The target is the aromatic compound degradation protein PaaI. The binding site lies mainly on its strands and their adjoining loops, and the binder is a helical miniprotein of 63 residues.

Target sequence: MTTFPHTNDPDLSAAHGVRTRTVRWHDPLATAELGRGLSGRDFLTKWMRGDIPGAPMGELMGFRLVDVAEGEVSFACAPDESVYNPIGMVHGGLACTVLDSAAGCAVHSTLPAGFGYSSIEIKVSFLRPIQAYKGDIVARGWVTKAGKRAGFAEADLRDGHGTVLATASSTCLIVAR

Starting binder: GVEEYALPAVREFKREHGAGATEDQFERVARKAIRSYEALNGVYVEVPEFQRIVARVLERAAQ

The two are predicted to dock like this:
Amino acid sequence: MTTFPHTNDPDLSAAHGVRTRTVRWHDPLATAELGRGLSGRDFLTKWMRGDIPGAPMGELMGFRLVDVAEGEVSFACAPDESVYNPIGMVHGGLACTVLDSAAGCAVHSTLPAGFGYSSIEIKVSFLRPIQAYKGDIVARGWVTKAGKRAGFAEADLRDGHGTVLATASSTCLIVAR
Amino acid sequence: GVEEYALPAVREFKREHGAGATEDQFERVARKAIRSYEALNGVYVEVPEFQRIVARVLERAAQ
Repeated sequence: MTTFPHTNDPDLSAAHGVRTRTVRWHDPLATAELGRGLSGRDFLTKWMRGDIPGAPMGELMGFRLVDVAEGEVSFACAPDESVYNPIGMVHGGLACTVLDSAAGCAVHSTLPAGFGYSSIEIKVSFLRPIQAYKGDIVARGWVTKAGKRAGFAEADLRDGHGTVLATASSTCLIVAR
Repeated sequence: GVEEYALPAVREFKREHGAGATEDQFERVARKAIRSYEALNGVYVEVPEFQRIVARVLERAAQ
């Protein structure tokens, strides 16, 4: 099979050619209030279990929180055509977003109640194309250094066979609430 | 397998740090050992199985 898109792919004569996807999310300010007083790990654990609604970005991009430990967080995503670039490939921005979430939440998972974070730098290296409709890809983030004012994390994005598709490094500013 | 590799690491940590160590510290040791096993053996443990292995290792080490 070739590595570039097929221009003679499935019948595009389907009525109108238009795709529709409905995205819903909970009020993020109400969600933030539900997390008040929680450590980062407790907040993320409640999110993963469904006790607190997830971030709207996860609803928009189709990723979900699947693993939480102190200093290590994983998100899963099953890409489909709704995250394609204009030539029919999974957009690199999907990888950037899910890697940013994994790295940032890894930092967040080390923080006590009363602290949050803000990403101030992320670098993403794309190693292999991401294929849609091939099941979950998983972004794993882990803290490499948990300082008082800054957290440093790395992340990788893997397919279901464990092949690394992309990597990231990130710096997060630690902020009192 | 992976449990037999990770369990001694957690037990050694317990001997060295026992009463002063938190549950989060024990979990971190278990996870690090499992990740080391993956690297050494060229395998990938998917998230649901990884979580089950962590739980089993921690349970066995507490005995």

The site includes the target's acidic Asp67, Glu70 and Glu72, its basic Arg41, Arg140 and Arg158, and a loop running from Asp159 to Gly162. Each candidate changes the incumbent, the best binder so far, and is compared with it. All structures and binding effects described here are computed, and none has been measured.

## Candidate 1: Y44W

Y44W enlarges a binder loop tyrosine that rests against the target's Arg158 and Gly162. The change is predicted to be deleterious and is dropped. No reliable binding arrangement emerges, perhaps because the larger indole fits poorly against the target's loop.

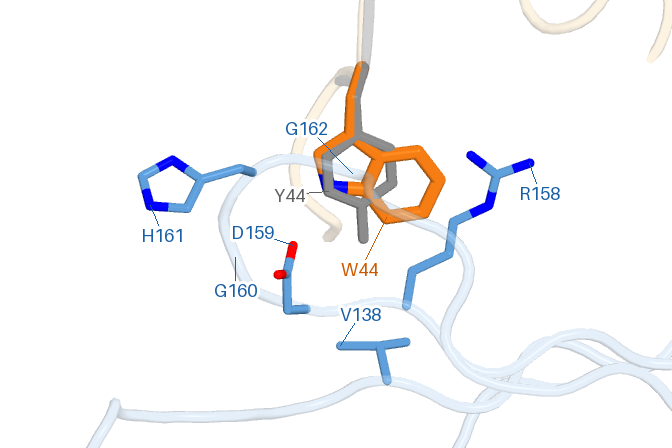
Y44W near target Arg158 and Gly162, with the old side chain gray, the new one orange and target residues blue. Each close-up shows one of several predicted models, with close polar atoms joined by dashes; the text goes by what most predictions agree on, which may be fewer bonds.

## Candidate 2: D24S, E27T, R31M

D24S, E27T and R31M remove three charges from the binder's second helix. Asp24 and Glu27 form salt bridges with target Arg41, while Arg31 bridges target Asp67 and Glu72. The predicted effect is strongly negative. The binder's placement becomes uncertain, and no single change can be blamed.

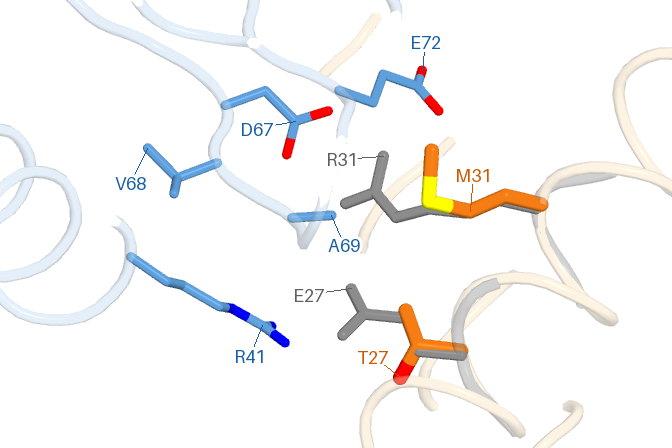
R31M and E27T, overlaid on the incumbent's pose, near target Arg41, Asp67 and Glu72.

## Candidate 3: R31V

R31V alone replaces the arginine that pairs with target Asp67 and Glu72 and lies against Ala69. This is expected to reduce affinity sharply. No convincing complex is found, plausibly because a short, uncharged valine cannot engage either carboxylate.

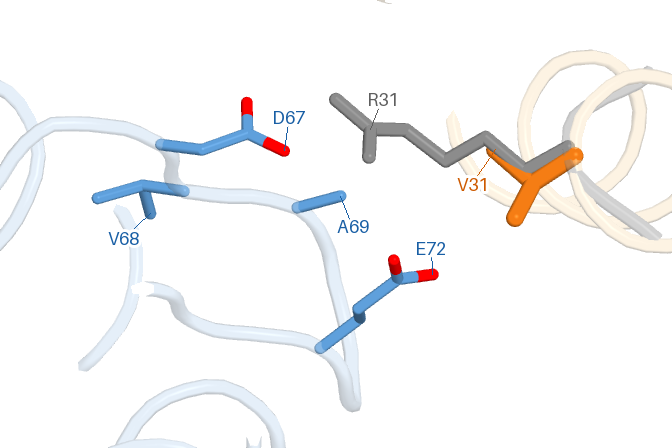
R31V, overlaid on the incumbent's pose, near target Asp67, Ala69 and Glu72.

## Candidate 4: F50K

F50K replaces a phenylalanine in the binder's third helix that makes no lasting target contact. The change is predicted to be beneficial and is kept. Lys50 forms a salt bridge with target Glu72, which probably outweighs its proximity to target Arg140 and the binder's lost contacts with Val66. The binder's Arg35 also settles against target Trp142.

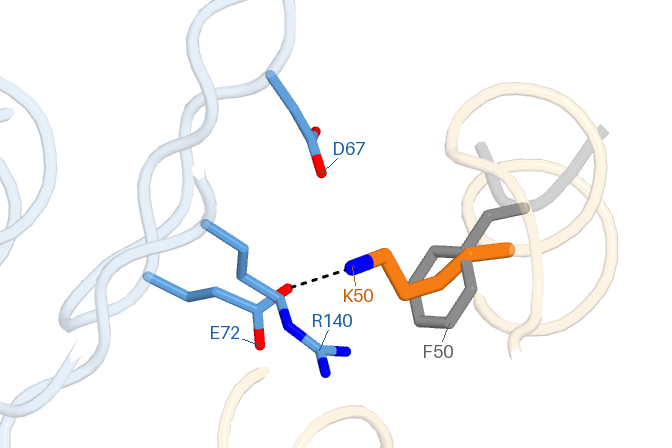
F50K near target Asp67, Glu72 and Arg140.

## Candidate 5: E27S

E27S shortens a second-helix glutamate that pairs with target Arg41 and now also leans on Ala69. It is expected to help, and joins the incumbent. Ser27 loses the salt bridge and only grazes Ala69, so the contacts do not explain the gain. Removing negative charge near the target's acidic patch may contribute.

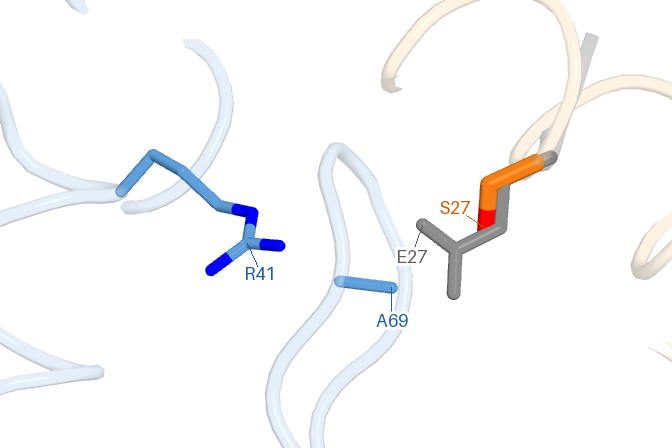
E27S near target Arg41 and Ala69.

## Candidate 6: R28Q

R28Q neutralizes a second-helix arginine that lies along target Glu70 and pairs with its charge. The change is predicted to be harmful. Gln28 scarcely reaches Glu70, and a new bridge from binder Lys50 to target Asp67 apparently fails to compensate.

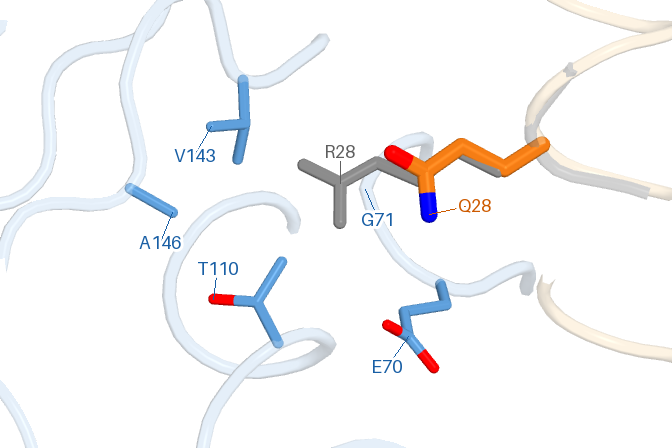
R28Q near target Glu70 and Gly71.

## Candidate 7: R35W

R35W substitutes tryptophan for a second-helix arginine that bridges target Glu72 and rests on Arg140 and Trp142. This is expected to hurt considerably. The binder has no dependable placement, suggesting that aromatic bulk cannot replace the charge pair.

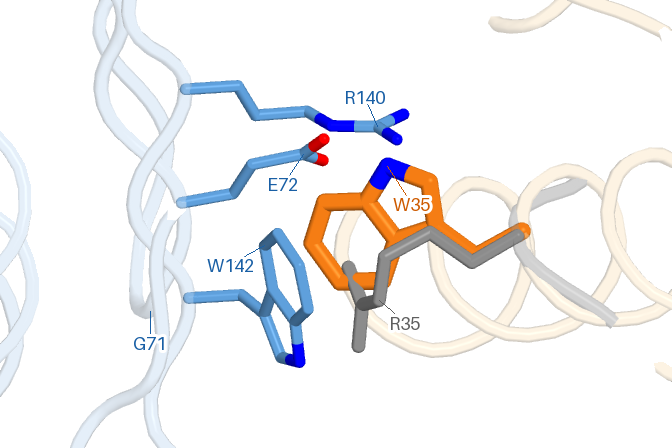
R35W, overlaid on the incumbent's pose, near target Glu72, Arg140 and Trp142.

## Candidate 8: A39K, E46H, I53V

A39K, E46H and I53V arrive together. Ala39 and Ile53, in the second and third helices, have no persistent target contacts, and the loop residue Glu46 just brushes target Gly160. The combination is expected to enhance affinity, and all three are carried forward.

His46 packs against Gly160, while Lys39 and Val53 still make no regular contact. Binder Tyr44 and the backbone of Val45 now engage target Arg140, which Arg35 leaves, and Lys50 adds a bridge to target Asp67. A better-seated loop may explain the gain, but credit cannot be assigned to one change.

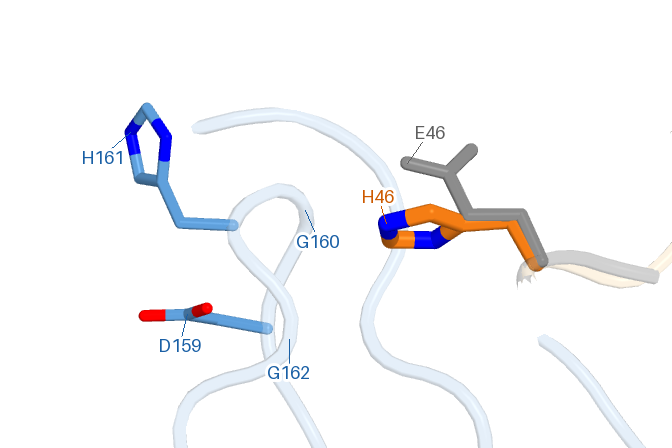
E46H beside the target loop from Asp159 to Gly162.

## Candidate 9: K50D

K50D reverses the charge of the lysine now bridging target Asp67 and Glu72. The change is predicted to be highly deleterious. No credible complex results, probably because aspartate repels both former partners.

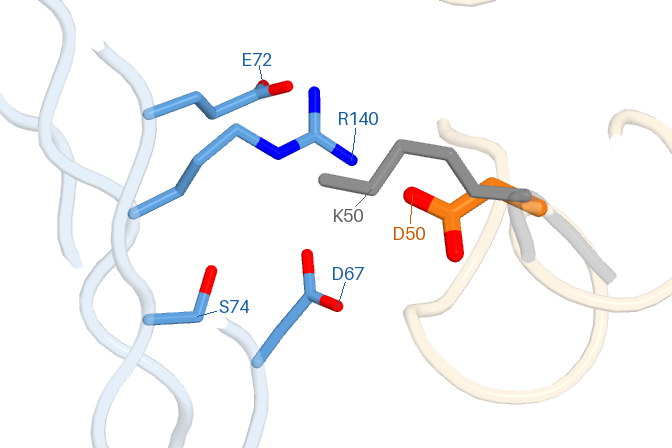
K50D near target Asp67, Glu72 and Arg140.

## Candidate 10: R35S, Y44M, K50S

R35S and K50S remove two of the binder's partners for target Glu72, and Y44M replaces the ring lying on target Arg140, Arg158 and Gly162. Together they are expected to reduce affinity greatly. The binding arrangement is unresolved; lost charge pairs and lost ring packing could both contribute.

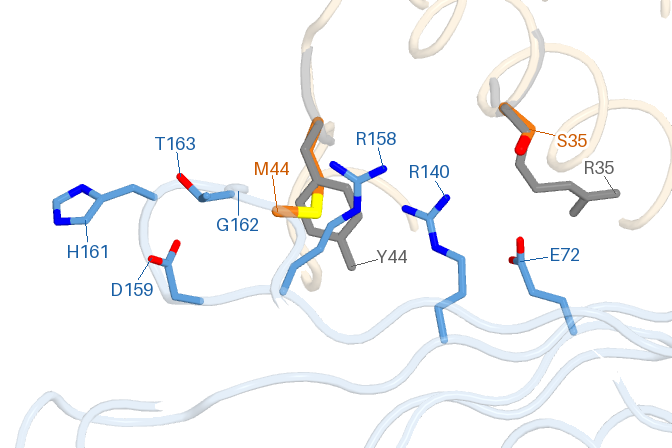
Y44M and R35S, overlaid on the incumbent's pose, near target Glu72, Arg140 and Arg158.

## Candidate 11: R35E

R35E makes an acid of the arginine that pairs with target Glu72 and touches Trp142. A large negative effect is predicted. The complex is again poorly defined, consistent with attraction to Glu72 turning into repulsion.

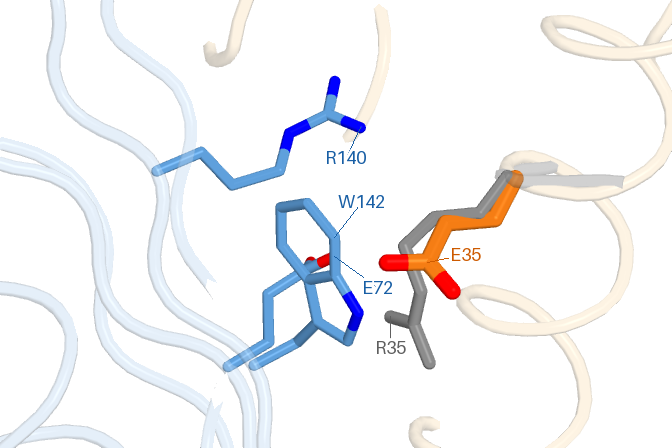
R35E, overlaid on the incumbent's pose, near target Glu72, Arg140 and Trp142.

## Candidate 12: R31Y

R31Y puts a tyrosine where arginine spans target Asp67 and Glu72. It is predicted to be very harmful, and yields no trustworthy placement. Since both a small and a large neutral residue fare badly here, positive charge is probably what the position needs.

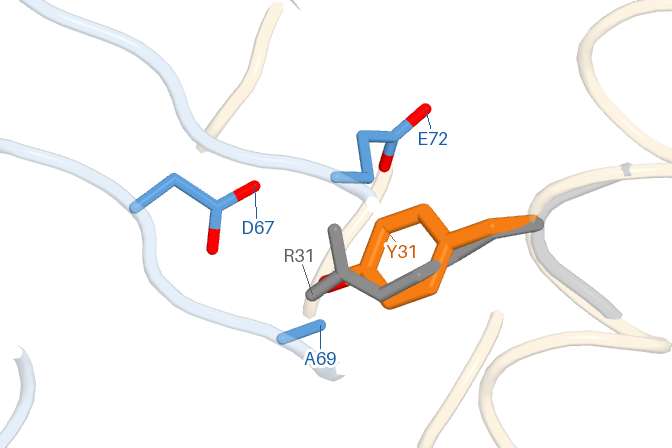
R31Y, overlaid on the incumbent's pose, near target Asp67, Ala69 and Glu72.

## Candidate 13: D24E, R35F, H46S

D24E, R35F and H46S alter three contacts, those of binder Asp24 with target Arg41 and Glu70, Arg35 with Glu72 and Trp142, and His46 with Gly160. The set is expected to hurt substantially.

Glu24 keeps the Arg41 bridge and adds a hydrogen bond to the Glu70 backbone. Phe35 lies on Arg140 and Trp142, Ser46 loses contact, and binder Tyr44 and Val45 release Arg140. The missing Glu72 bridge is a likely cause, though the changes are not separated.

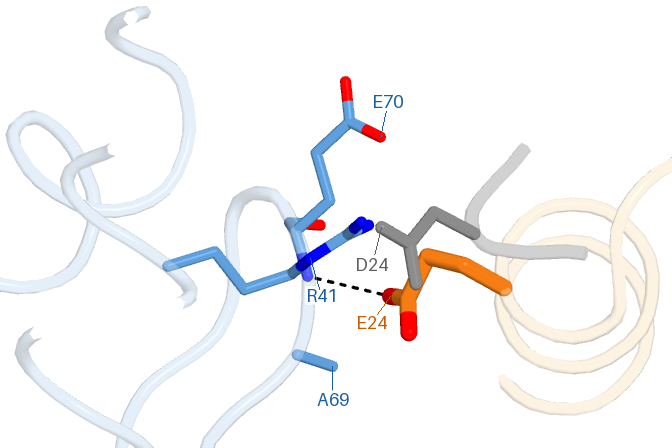
D24E near target Arg41, Ala69 and Glu70.

## Candidate 14: R35Y

R35Y offers a neutral hydrogen-bonding ring in place of the arginine contacting target Glu72 and Trp142. The predicted effect is strongly negative. Tyr35 hydrogen-bonds to both Glu72 and Arg140, but binder Tyr44 and Val45 again lose Arg140. These new bonds appear to be a poor exchange for the salt bridge and loop contacts.

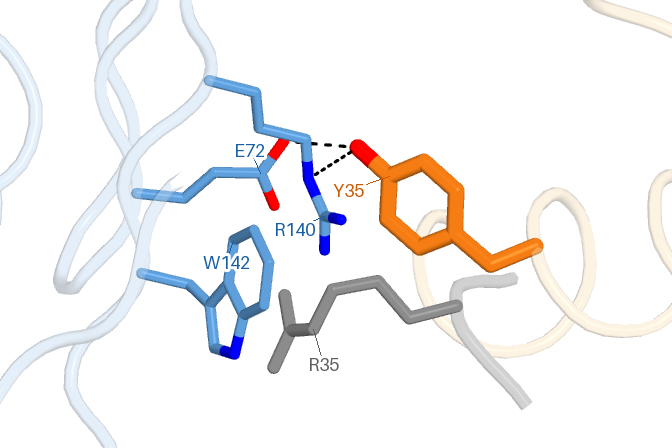
R35Y near target Glu72, Arg140 and Trp142.

## Candidate 15: R28Q

R28Q recurs in the current incumbent, where Arg28 still pairs with target Glu70. Once more it is predicted to be deleterious. Gln28 makes only marginal contact, and the agreement between two backgrounds suggests that this salt bridge is useful.

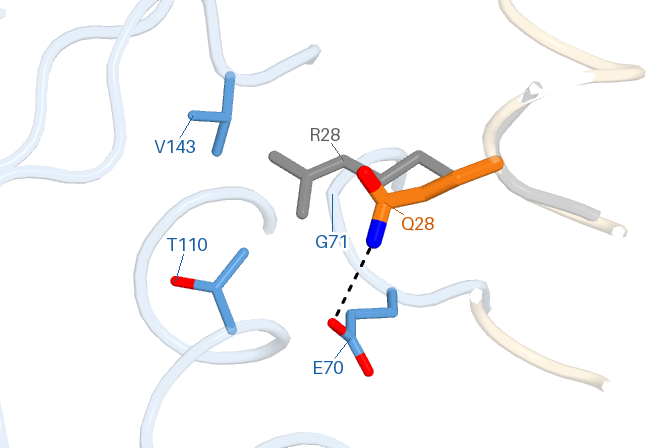
R28Q near target Glu70, Gly71 and Thr110.

## Candidate 16: R31M, E38Y, Q51M

R31M removes the bridges to target Asp67 and Glu72, E38Y removes one that the second-helix Glu38 now makes with target Arg140, and Q51M removes a third-helix hydrogen bond to Asp67. Affinity is expected to fall steeply. No well-defined complex remains; the loss of Arg31 might suffice, leaving the other two changes unjudged.

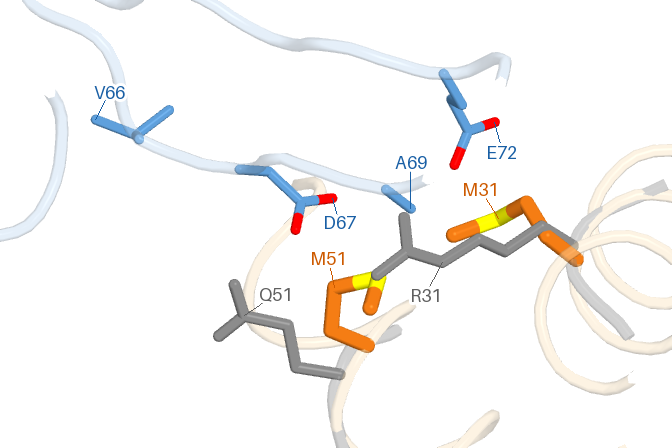
R31M and Q51M, overlaid on the incumbent's pose, near target Asp67 and Glu72.

## Candidate 17: E38H

E38H alone replaces the glutamate paired with target Arg140. The change is predicted to be severely harmful. The binder's position becomes uncertain, presumably because histidine lacks the negative charge that complements this arginine.

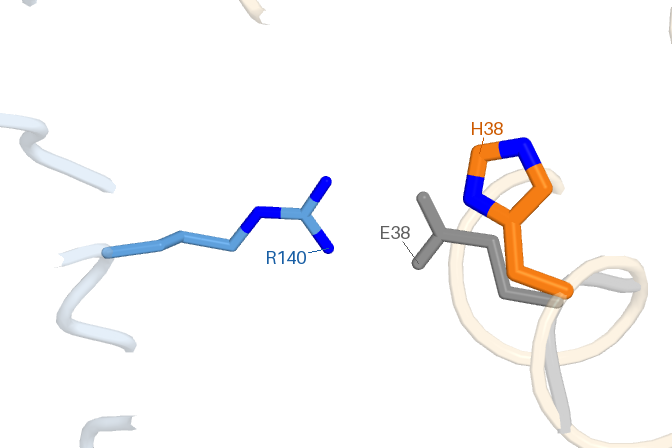
E38H, overlaid on the incumbent's pose, near target Arg140.

## The final design

The best design is candidate 8, which carries E27S, A39K, E46H, F50K and I53V. It is predicted to bind far better than the starting binder, with a confidently modelled interface.

Final binder: GVEEYALPAVREFKREHGAGATEDQFSRVARKAIRSYEKLNGVYVHVPEKQRVVARVLERAAQ

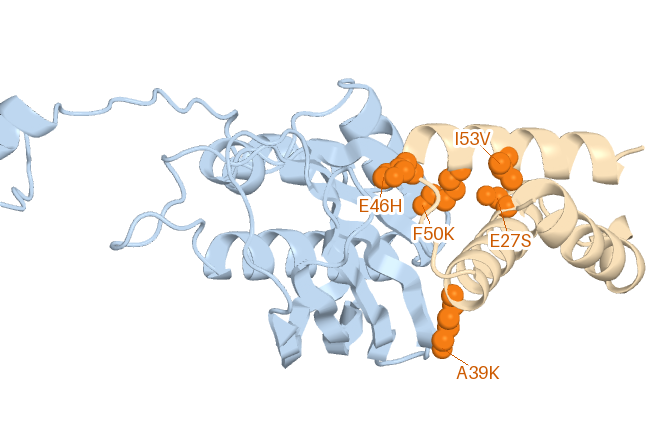
The final complex, with the target pale blue, the binder pale orange and side chains that differ from the start as orange spheres.

The predictions favor long, positively charged side chains facing the target's acidic patch. Binder Arg31 and Lys50 bridge Asp67 and Glu72, Arg35 adds another bridge to Glu72, and Arg28 pairs with Glu70. Beside this patch, target Arg140 calls for an acid at binder position 38, and tyrosine is preferred to tryptophan at position 44. Serine suits position 27 better than glutamate, so not every salt bridge is worth keeping. Binder Asp24, His46 and Gln51 also make contacts, but their individual worth is untested.

The predictions disfavor acids at positions 35 and 50, neutral replacements at 28, 31 and 38, and aromatic rings at 35, even one that forms new hydrogen bonds.